# A minibinder against 8-oxo-dGTP diphosphatase, round by round

The starting design was a helical, 68-residue minibinder, modelled with its third helix lying against its target, 8-oxo-dGTP diphosphatase. All structures and binding effects described here were computed, and none was measured at the bench.

Target sequence: MKKQINVVGAAFVENGKILATKRNDDRVLGTLWEFPGGKIEPHETPEQALQRELTEEFNDEIIVGPRVTETSSHEYDFGVVNLTVYYAKFLTHHFDLVAHSKVEWLNQDELGQLSWAEADQKAVKIVSKADLTQVKFNESN

Starting binder sequence: QYYNYEMSEEEYAEFKRELRAKLDRYLEARKNGDEEEAKALAPPSQRPNATIADADLFASLAFKILRN

In silico complex, binder last:
């Protein structure tokens, strides 16, 4: 059986805008924008993985919302990579930049102006056309 | 369907080392304009007709997994 490698990304929503982030160190390919995320560790839910990865990166707590994409699967010699993108929001809005060199809050119609990492292209198309007022977060406490 | 897969600490370290090596191979190939070498990182099911986008997808996913 091939190993399953589960990966998540987050499309942060705030005031009708979407957060795009850019990695510092990939000058060969140009500077590509991405939805931040990472690998799901053993025994984690997608929500737990995003909270672990992104709370450290942004120094803020994260609320995970509904899925942006269905899970896509990509088979390689080393395993099957499964990617899902979720909507997210920051809890306190006091985040700072820890890991990324640049972030931009963009209107939906501005997303297509950036050069996006290939893995995120499908999510970008979906988010660009979504009715963000219908994206709900579970905030019951 | 979505599920977790467990690796030991040793298996995971080896997996990350091997994935990093593949990513570095891809980056060097793209730096040198060697599209055929970069396409070697595309999913096996796309070969030999892989596009550069198939190789770019690999790199995008590897970056998310490794989170340098």
């Amino acid at each position: 059986m091939k190993k399953q490698i589960n990966v998540v990304g987050a499309a942060f929503v705030e005031n009708g805008k979407i957060l795009a982030t850019k990695r510092n160190d990939d000058r060969v390919l140009g500077t590509l924008w991405e939805f931040p995320g990472g690998k799901i560790e053993p025994h984690e839910t997608p929500e737990q993985a995003l909270q672990r990865e992104l709370t450290e990166e942004f120094n803020d707590e994260i609320i995970v919302g509904p899925r942006v994409t269905e899970t896509s699967s990509h088979e390689y010699d080393f395993g099957v990579v499964n990617l899902t993108v979720y909507y997210a929001k920051f809890l306190t809005h006091h985040f700072d930049l820890v890991a990324h060199s640049k972030v931009e809050w963009l209107n939906q119609d501005e997303l297509g102006q950036l050069s996006w990492a290939e893995a995120d292209q499908k999510a970008v198309k979906i988010v660009s056309k979504a009715d963000l007022t219908q994206v709900k977060f579970n905030e019951s406490n | 369907q979505y599920y977790n897969y467990e690796m030991s600490e040793e298996e995971y370290a080896e997996f990350k080392r091997e994935l990093r090596a593949k990513l570095d191979r891809y980056l060097e190939a793209r730096k040198n304009g060697d599209e055929e070498e970069a396409k070697a990182l595309a999913p096996p099911s796309q070969r030999p007709n892989a596009t550069i986008a198939d190789a770019d997808l690999f790199a995008s996913l590897a970056f998310k997994i490794l989170r340098n």

On binder helix 3, Leu57, Phe58, Leu61 and Ile65 covered a largely nonpolar surface that included target Ile5, Val7, His74, Tyr76 and Val81, while Lys64 and Arg67 reached acidic side chains. Helix 1 leaned on target Phe78 and Leu29, and a loop placed Pro43 and Pro44 against target Tyr76.

Each round mutated the working design, meaning the best one so far. Target residues are labelled as such, and all others belong to the binder.

## Helix 3 and the flanking loops

Round 1 tried M7L/L61I, and predicted affinity was lower. Ile61 lacked leucine's contacts with target Leu83 and Ala119, while Leu7, in the N-terminal loop, only grazed target Lys3. Isoleucine branches nearer the backbone and may have fitted less well, although either mutation could have been responsible.

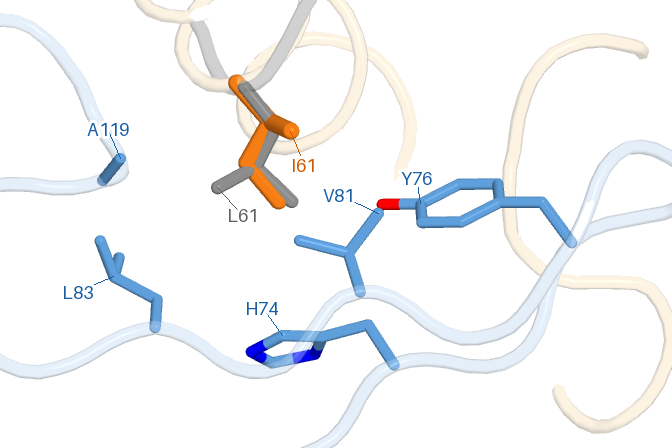
L61I is shown with the old side chain gray, the new one orange, and target His74, Tyr76, Val81, Leu83 and Ala119 blue. Here and below, any dashes link polar atoms that lie close in one sampled model; the text follows the consensus of the predictions, so the two can differ.

In round 2, Y2S/R67Y left predicted binding essentially unchanged. Ser2 gave up tyrosine's broad packing. Just beyond helix 3, Tyr67 traded a salt bridge to target Glu57 and a hydrogen bond to target Gly37 for hydrogen bonds to target Arg23 and Arg27. Neither original residue seemed indispensable, but ties were not carried forward.

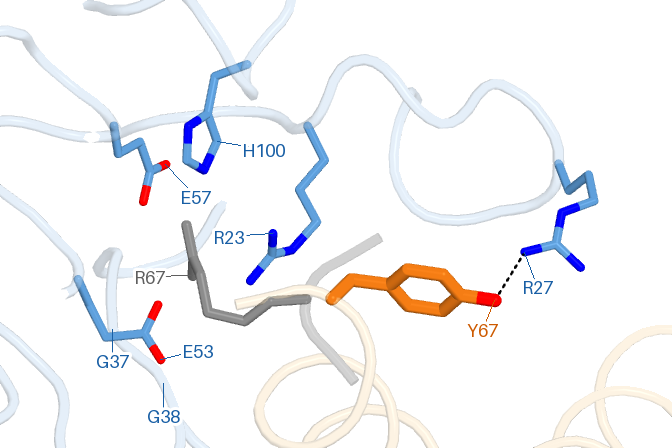
R67Y is shown with target Arg23, Arg27, Gly37 and Glu57.

Y5R/K64E, in round 3, also made little difference to predicted affinity. Arg5 let go of target Lys3. Reversing the charge at position 64 removed salt bridges to target Glu34 and Asp120 and put an acid near the former, but a new bridge to target Arg23 may have compensated.

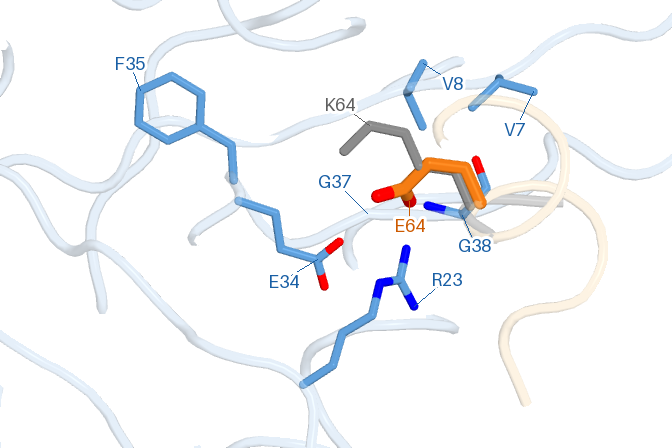
K64E is shown with target Val7, Arg23, Glu34 and Gly38.

Round 4 introduced N4S/P43G/P44L, which was predicted to destabilize the complex. Asn4 had made little contact, whereas both prolines had rested on target Tyr76 and their replacements did not. Proline also restricts the backbone, so a looser loop may have added to the cost.

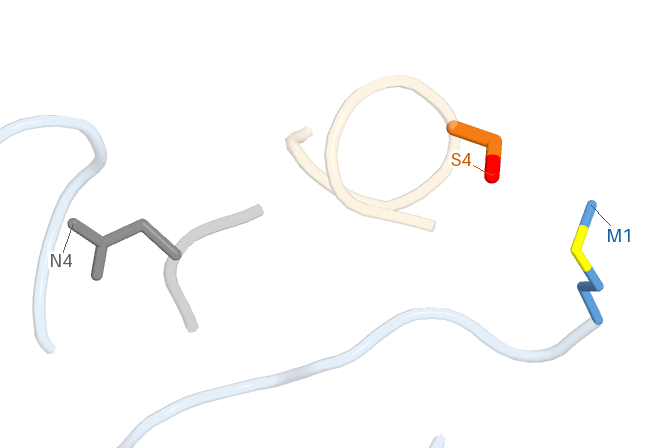
N4S is shown near target Met1, with the old binder laid onto the new pose.

With Y26M/I65W in round 5, predicted binding was reduced. Met26 lost tyrosine's contact with target Leu29. Tryptophan at 65 kept target Ile5 but exchanged target Val7 and Val81 for target Lys39 and Phe78, suggesting that it was too bulky for isoleucine's place.

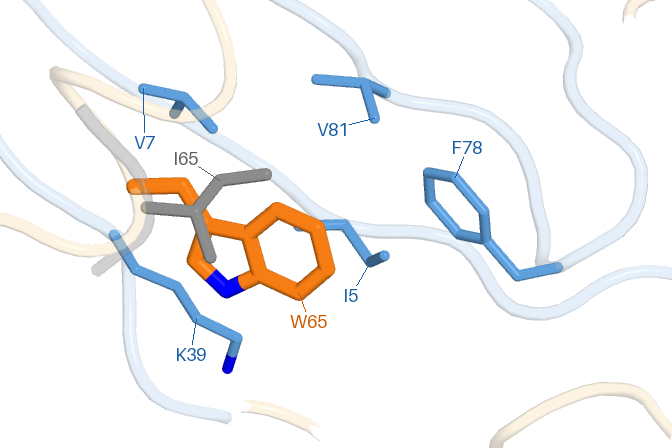
I65W is shown with target Ile5, Val7, Lys39, Phe78 and Val81.

Round 6 combined Y3L/S60F/L61D, and predicted affinity was much lower. Leu3 gained a backbone hydrogen bond to target Asn6, but Phe60 lost serine's bonds to the backbone of target Glu118 and Ala119. Asp61 hydrogen-bonded to target His74 and Tyr76, yet placing a charge on this nonpolar surface probably cost more than those bonds repaid.

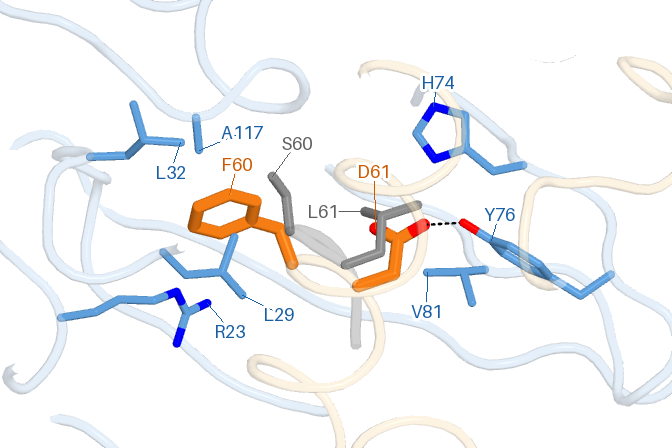
L61D and S60F are shown with target Leu29, Leu32, His74, Tyr76 and Val81.

In round 7, L61S/R67W greatly reduced predicted binding. The binder could not be placed reliably, leaving no contacts to interpret. Since position 67 had already tolerated an aromatic residue, losing the nonpolar bulk of Leu61 was the likelier cause.

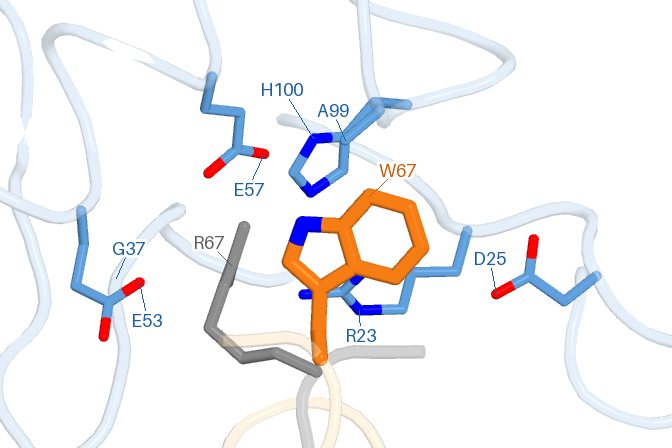
R67W is shown with target Arg23, Asp25, Gly37 and Glu57.

Round 8, E6H/S60V/K64L, was predicted to destabilize the complex severely, and again the binder's position was uncertain. Glu6 had hydrogen-bonded to target His43, and neither valine nor leucine could supply the polar contacts of Ser60 and Lys64. Their separate contributions remained unknown.

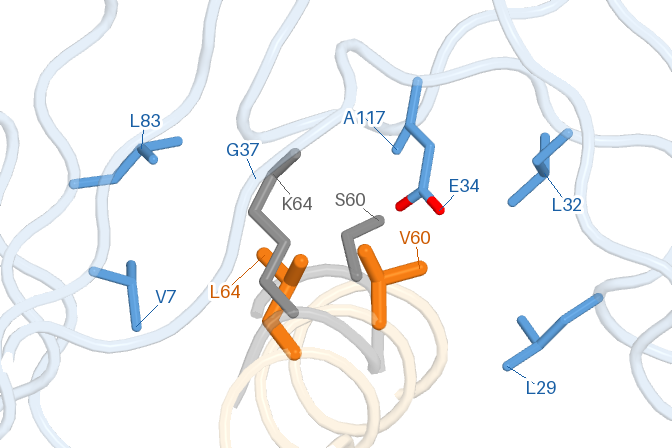
K64L and S60V are shown with target Val7, Leu29, Glu34 and Leu83.

## Helices 1 and 3 and their neighbours

Predicted affinity was lower with Y12F/A42K in round 9. Phe12, on helix 1, still lay against target Lys39, and loop position 42 still only brushed target Tyr76. These contacts did not explain the decline, although elsewhere Lys22 left target Phe78 and Pro44 left target Tyr76.

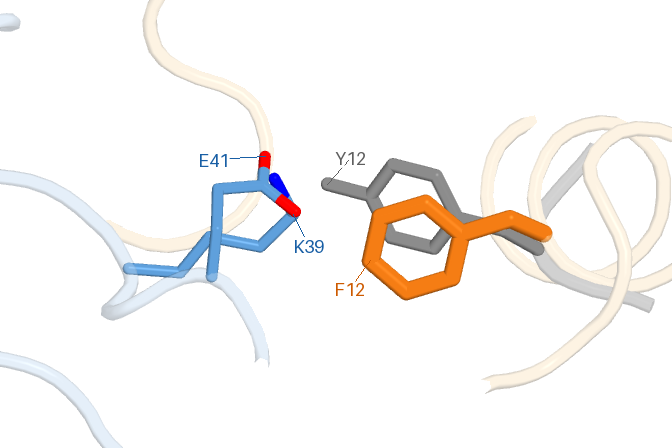
Y12F is shown with target Lys39 and Glu41.

Round 10 tested F15W/F58W/K64H, and predicted binding was sharply reduced. Trp15 kept phenylalanine's partners, but Trp58, Leu19 and Lys22 all lost target Phe78, perhaps because the larger rings disturbed the packing around it. His64 also lost lysine's salt bridges and, unlike Glu64, formed no replacement.

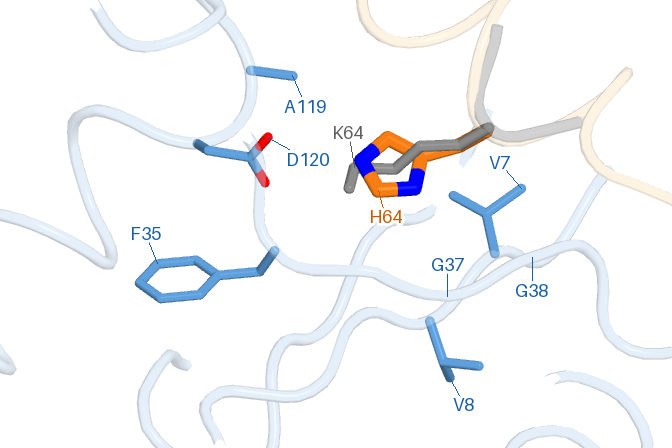
K64H is shown with target Val7, Phe35 and Asp120.

F15Y/I65V gave much lower predicted affinity in round 11. Tyr15 retained target Ile5 and Phe78, while the shorter Val65 no longer reached target Val81. A packing gap or a buried hydroxyl could have contributed, but the contact changes were modest for so large a drop.

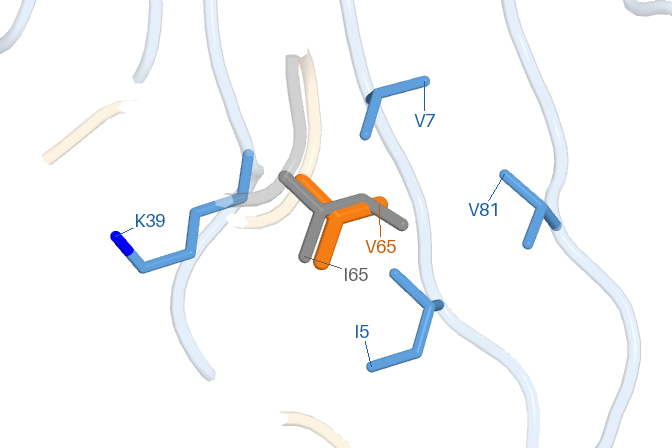
I65V is shown with target Ile5, Val7, Lys39 and Val81.

Round 12 made Y3N/F63W, with predicted binding about the same. Position 3 remained peripheral. Trp63 extended its contact beyond target Arg23 to target Asp25 and Leu29, while Ser60 lost its hydrogen bond to target Glu118, possibly offsetting the gain.

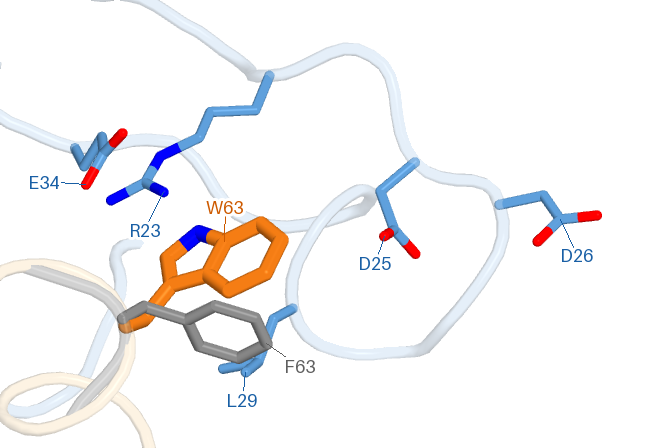
F63W is shown with target Arg23, Asp25 and Leu29.

In round 13, L19E/L27V/L57I was predicted to destabilize the complex greatly, and no trustworthy arrangement emerged. Leu27 had been marginal, but Leu19 had touched target Phe78, and Leu57 target His74, Glu118 and Ala119. A charge at 19 or altered branching at 57 may have spoiled that packing.

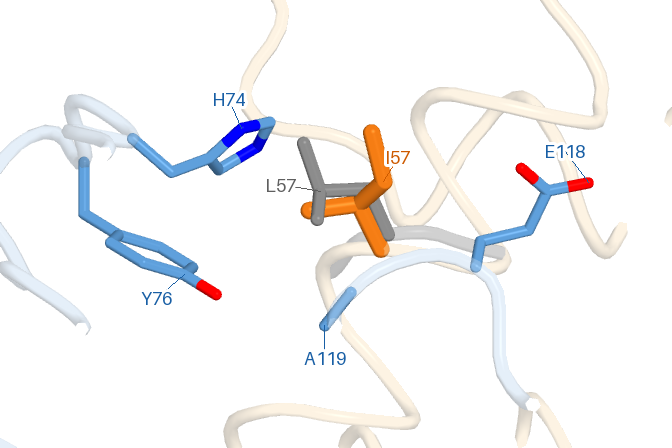
L57I is shown with target His74, Tyr76, Glu118 and Ala119.

Round 14 brought N4Q/P43A/I65K, and predicted affinity was far lower. The modelled placement was too uncertain to read. Putting lysine where Ile65 had met target Ile5, Val7 and Val81 was a plausible cause, though losing Pro43 could also have mattered. The working design was still the starting sequence.

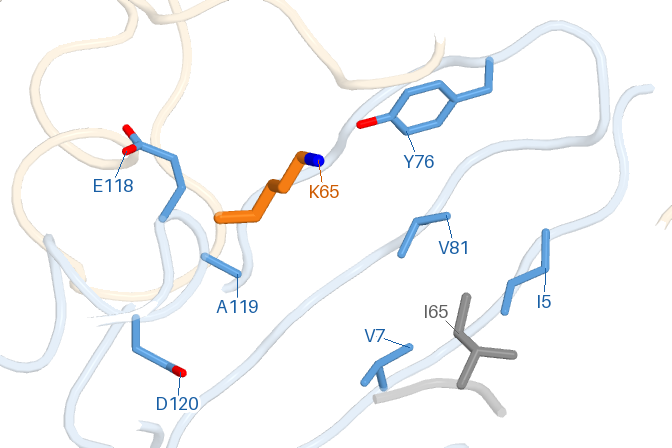
I65K is laid onto the earlier design's pose, beside target Ile5, Val7 and Val81.

## The loops and helix 1 at the rim

Round 15 tried M7E/P44K, and predicted binding was improved. Where methionine had simply rested against target Lys3, Glu7 formed a salt bridge. Lys44 kept contact with target Tyr76 and added both a salt bridge and a backbone-to-backbone hydrogen bond with target Glu75. Matching these charges probably helped, though neither mutation was tested alone. Both entered the working design.

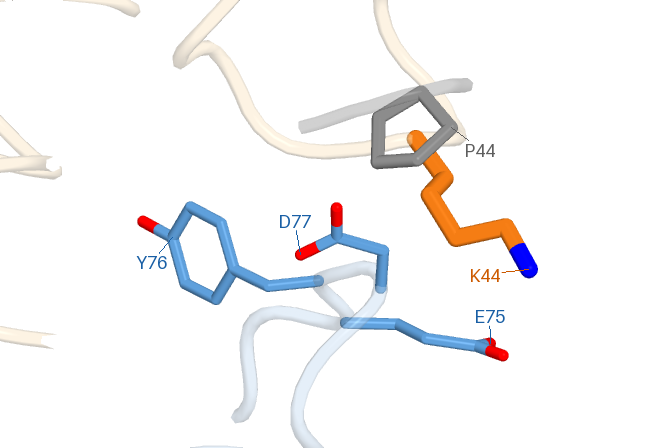
P44K is shown with target Glu75, Tyr76 and Asp77.

E6Y/Y12E left predicted affinity about level in round 16 and was not kept. Position 6 had no consistent partner before or after. Glu12 replaced packing against target Lys39 with a salt bridge, but repulsion from nearby target Glu41 may have cancelled the benefit.

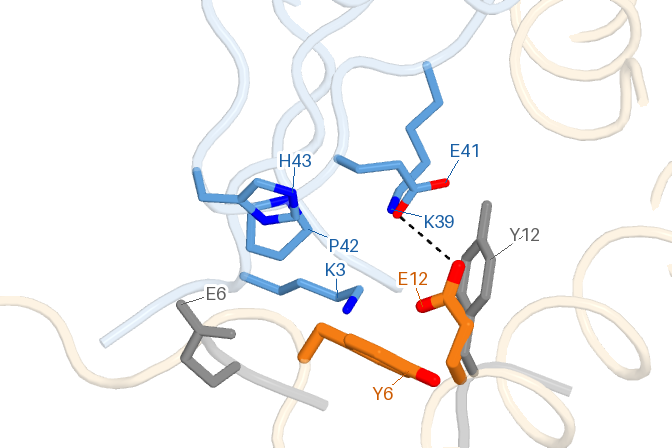
Y12E and E6Y are shown with target Lys3, Lys39, Glu41, Pro42 and His43.

In round 17, Y12E/A29L/L41F gave higher predicted affinity and became the working design. Glu12 again paired with target Lys39. Position 29 stayed off the interface, and position 41, on helix 2, still only skimmed target Tyr76. Elsewhere, Asp24 gained a salt bridge to target Arg27, Leu27 settled against that arginine, and Pro43 reached target His74. Since Y12E had brought no gain in round 16, the other mutations may have adjusted how the binder sat.

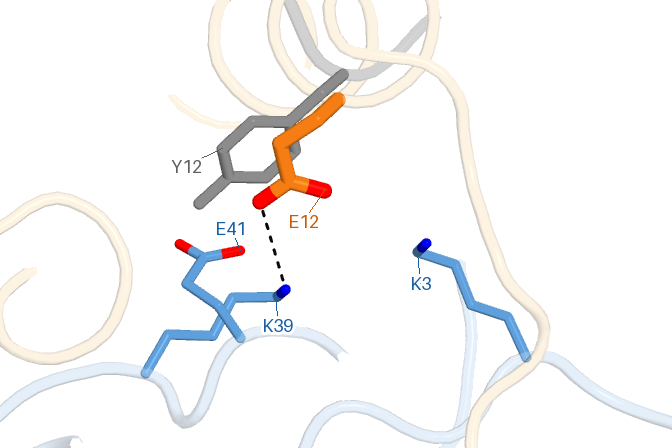
Y12E is shown with target Lys3, Lys39 and Glu41.

Round 18 changed the loop with K44F/R47I, and predicted binding was greatly reduced. Phe44 lay on target Tyr76 but lost lysine's bonds to target Glu75, and Ile47 lost arginine's salt bridge to target Asp77. Pro43 also lost its packing. Together, the two positive charges seemed to have secured this loop, and both were retained.

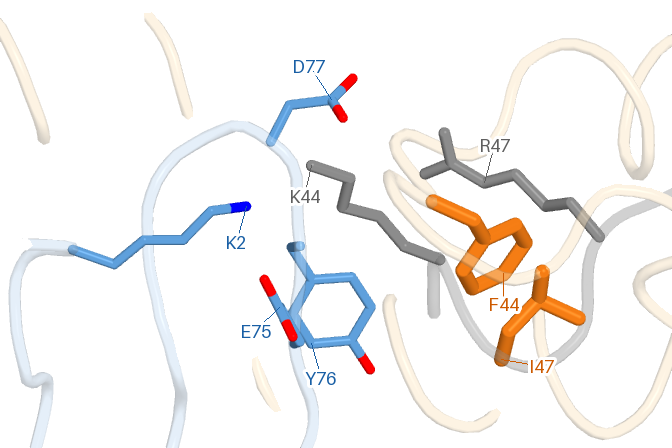
K44F and R47I are shown with target Lys2, Glu75, Tyr76 and Asp77.

With L27K/D56E in round 19, predicted binding was effectively unchanged, so neither was adopted. Lys27 formed a salt bridge to target Asp26 while Asp24 lost its bridge to target Arg27, apparently an even exchange. On helix 3, Glu56 drew back from target Leu29 as Arg30 regained contact with it.

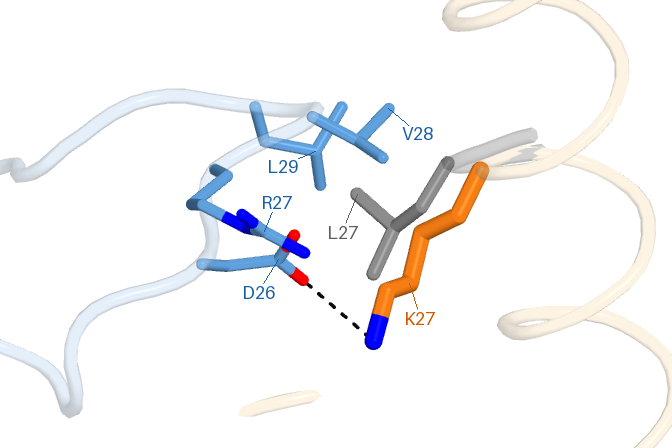
L27K is shown with target Asp26, Arg27, Val28 and Leu29.

## The whole interface

The best design came from round 17 and carried M7E/Y12E/A29L/L41F/P44K. Its predicted affinity was much higher than that of the starting design, and its interface was modelled with confidence.

Final binder sequence: QYYNYEESEEEEAEFKRELRAKLDRYLELRKNGDEEEAKAFAPKSQRPNATIADADLFASLAFKILRN

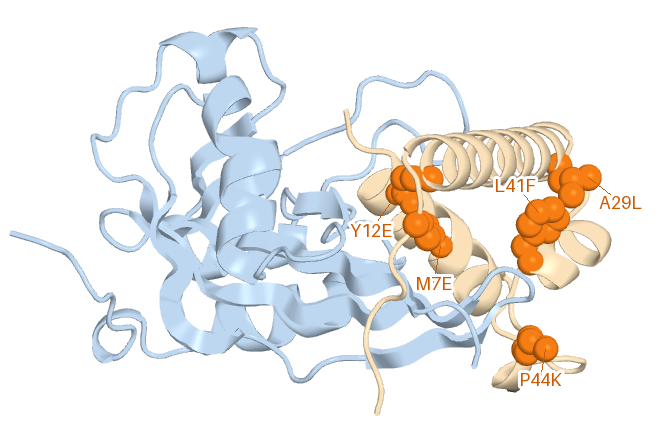
The final complex is shown with the target pale blue, the binder pale orange and the side chains that differ from the start as orange spheres.

The predictions favored a closely fitted nonpolar core, although mutations always came in groups and individual roles remained inferences. Leu57, Leu61 and Ile65 supplied aliphatic side chains for the surface around target His74, Val81 and Val7, while Phe15, Leu19 and Phe58 surrounded target Phe78. Beside them, small, polar Ser60 bonded to the target backbone and Pro43 rested on target Tyr76.

At the rim, the predictions favored complementary charges: an acid at position 7 for target Lys3, and bases at 44 and 47 for target Glu75 and Asp77. Positions 12, 63, 64 and 67 tolerated some replacements that made new polar contacts. The changes to avoid were charging, resizing or rebranching the core side chains, making position 60 hydrophobic, and stripping the loop of its positive charges.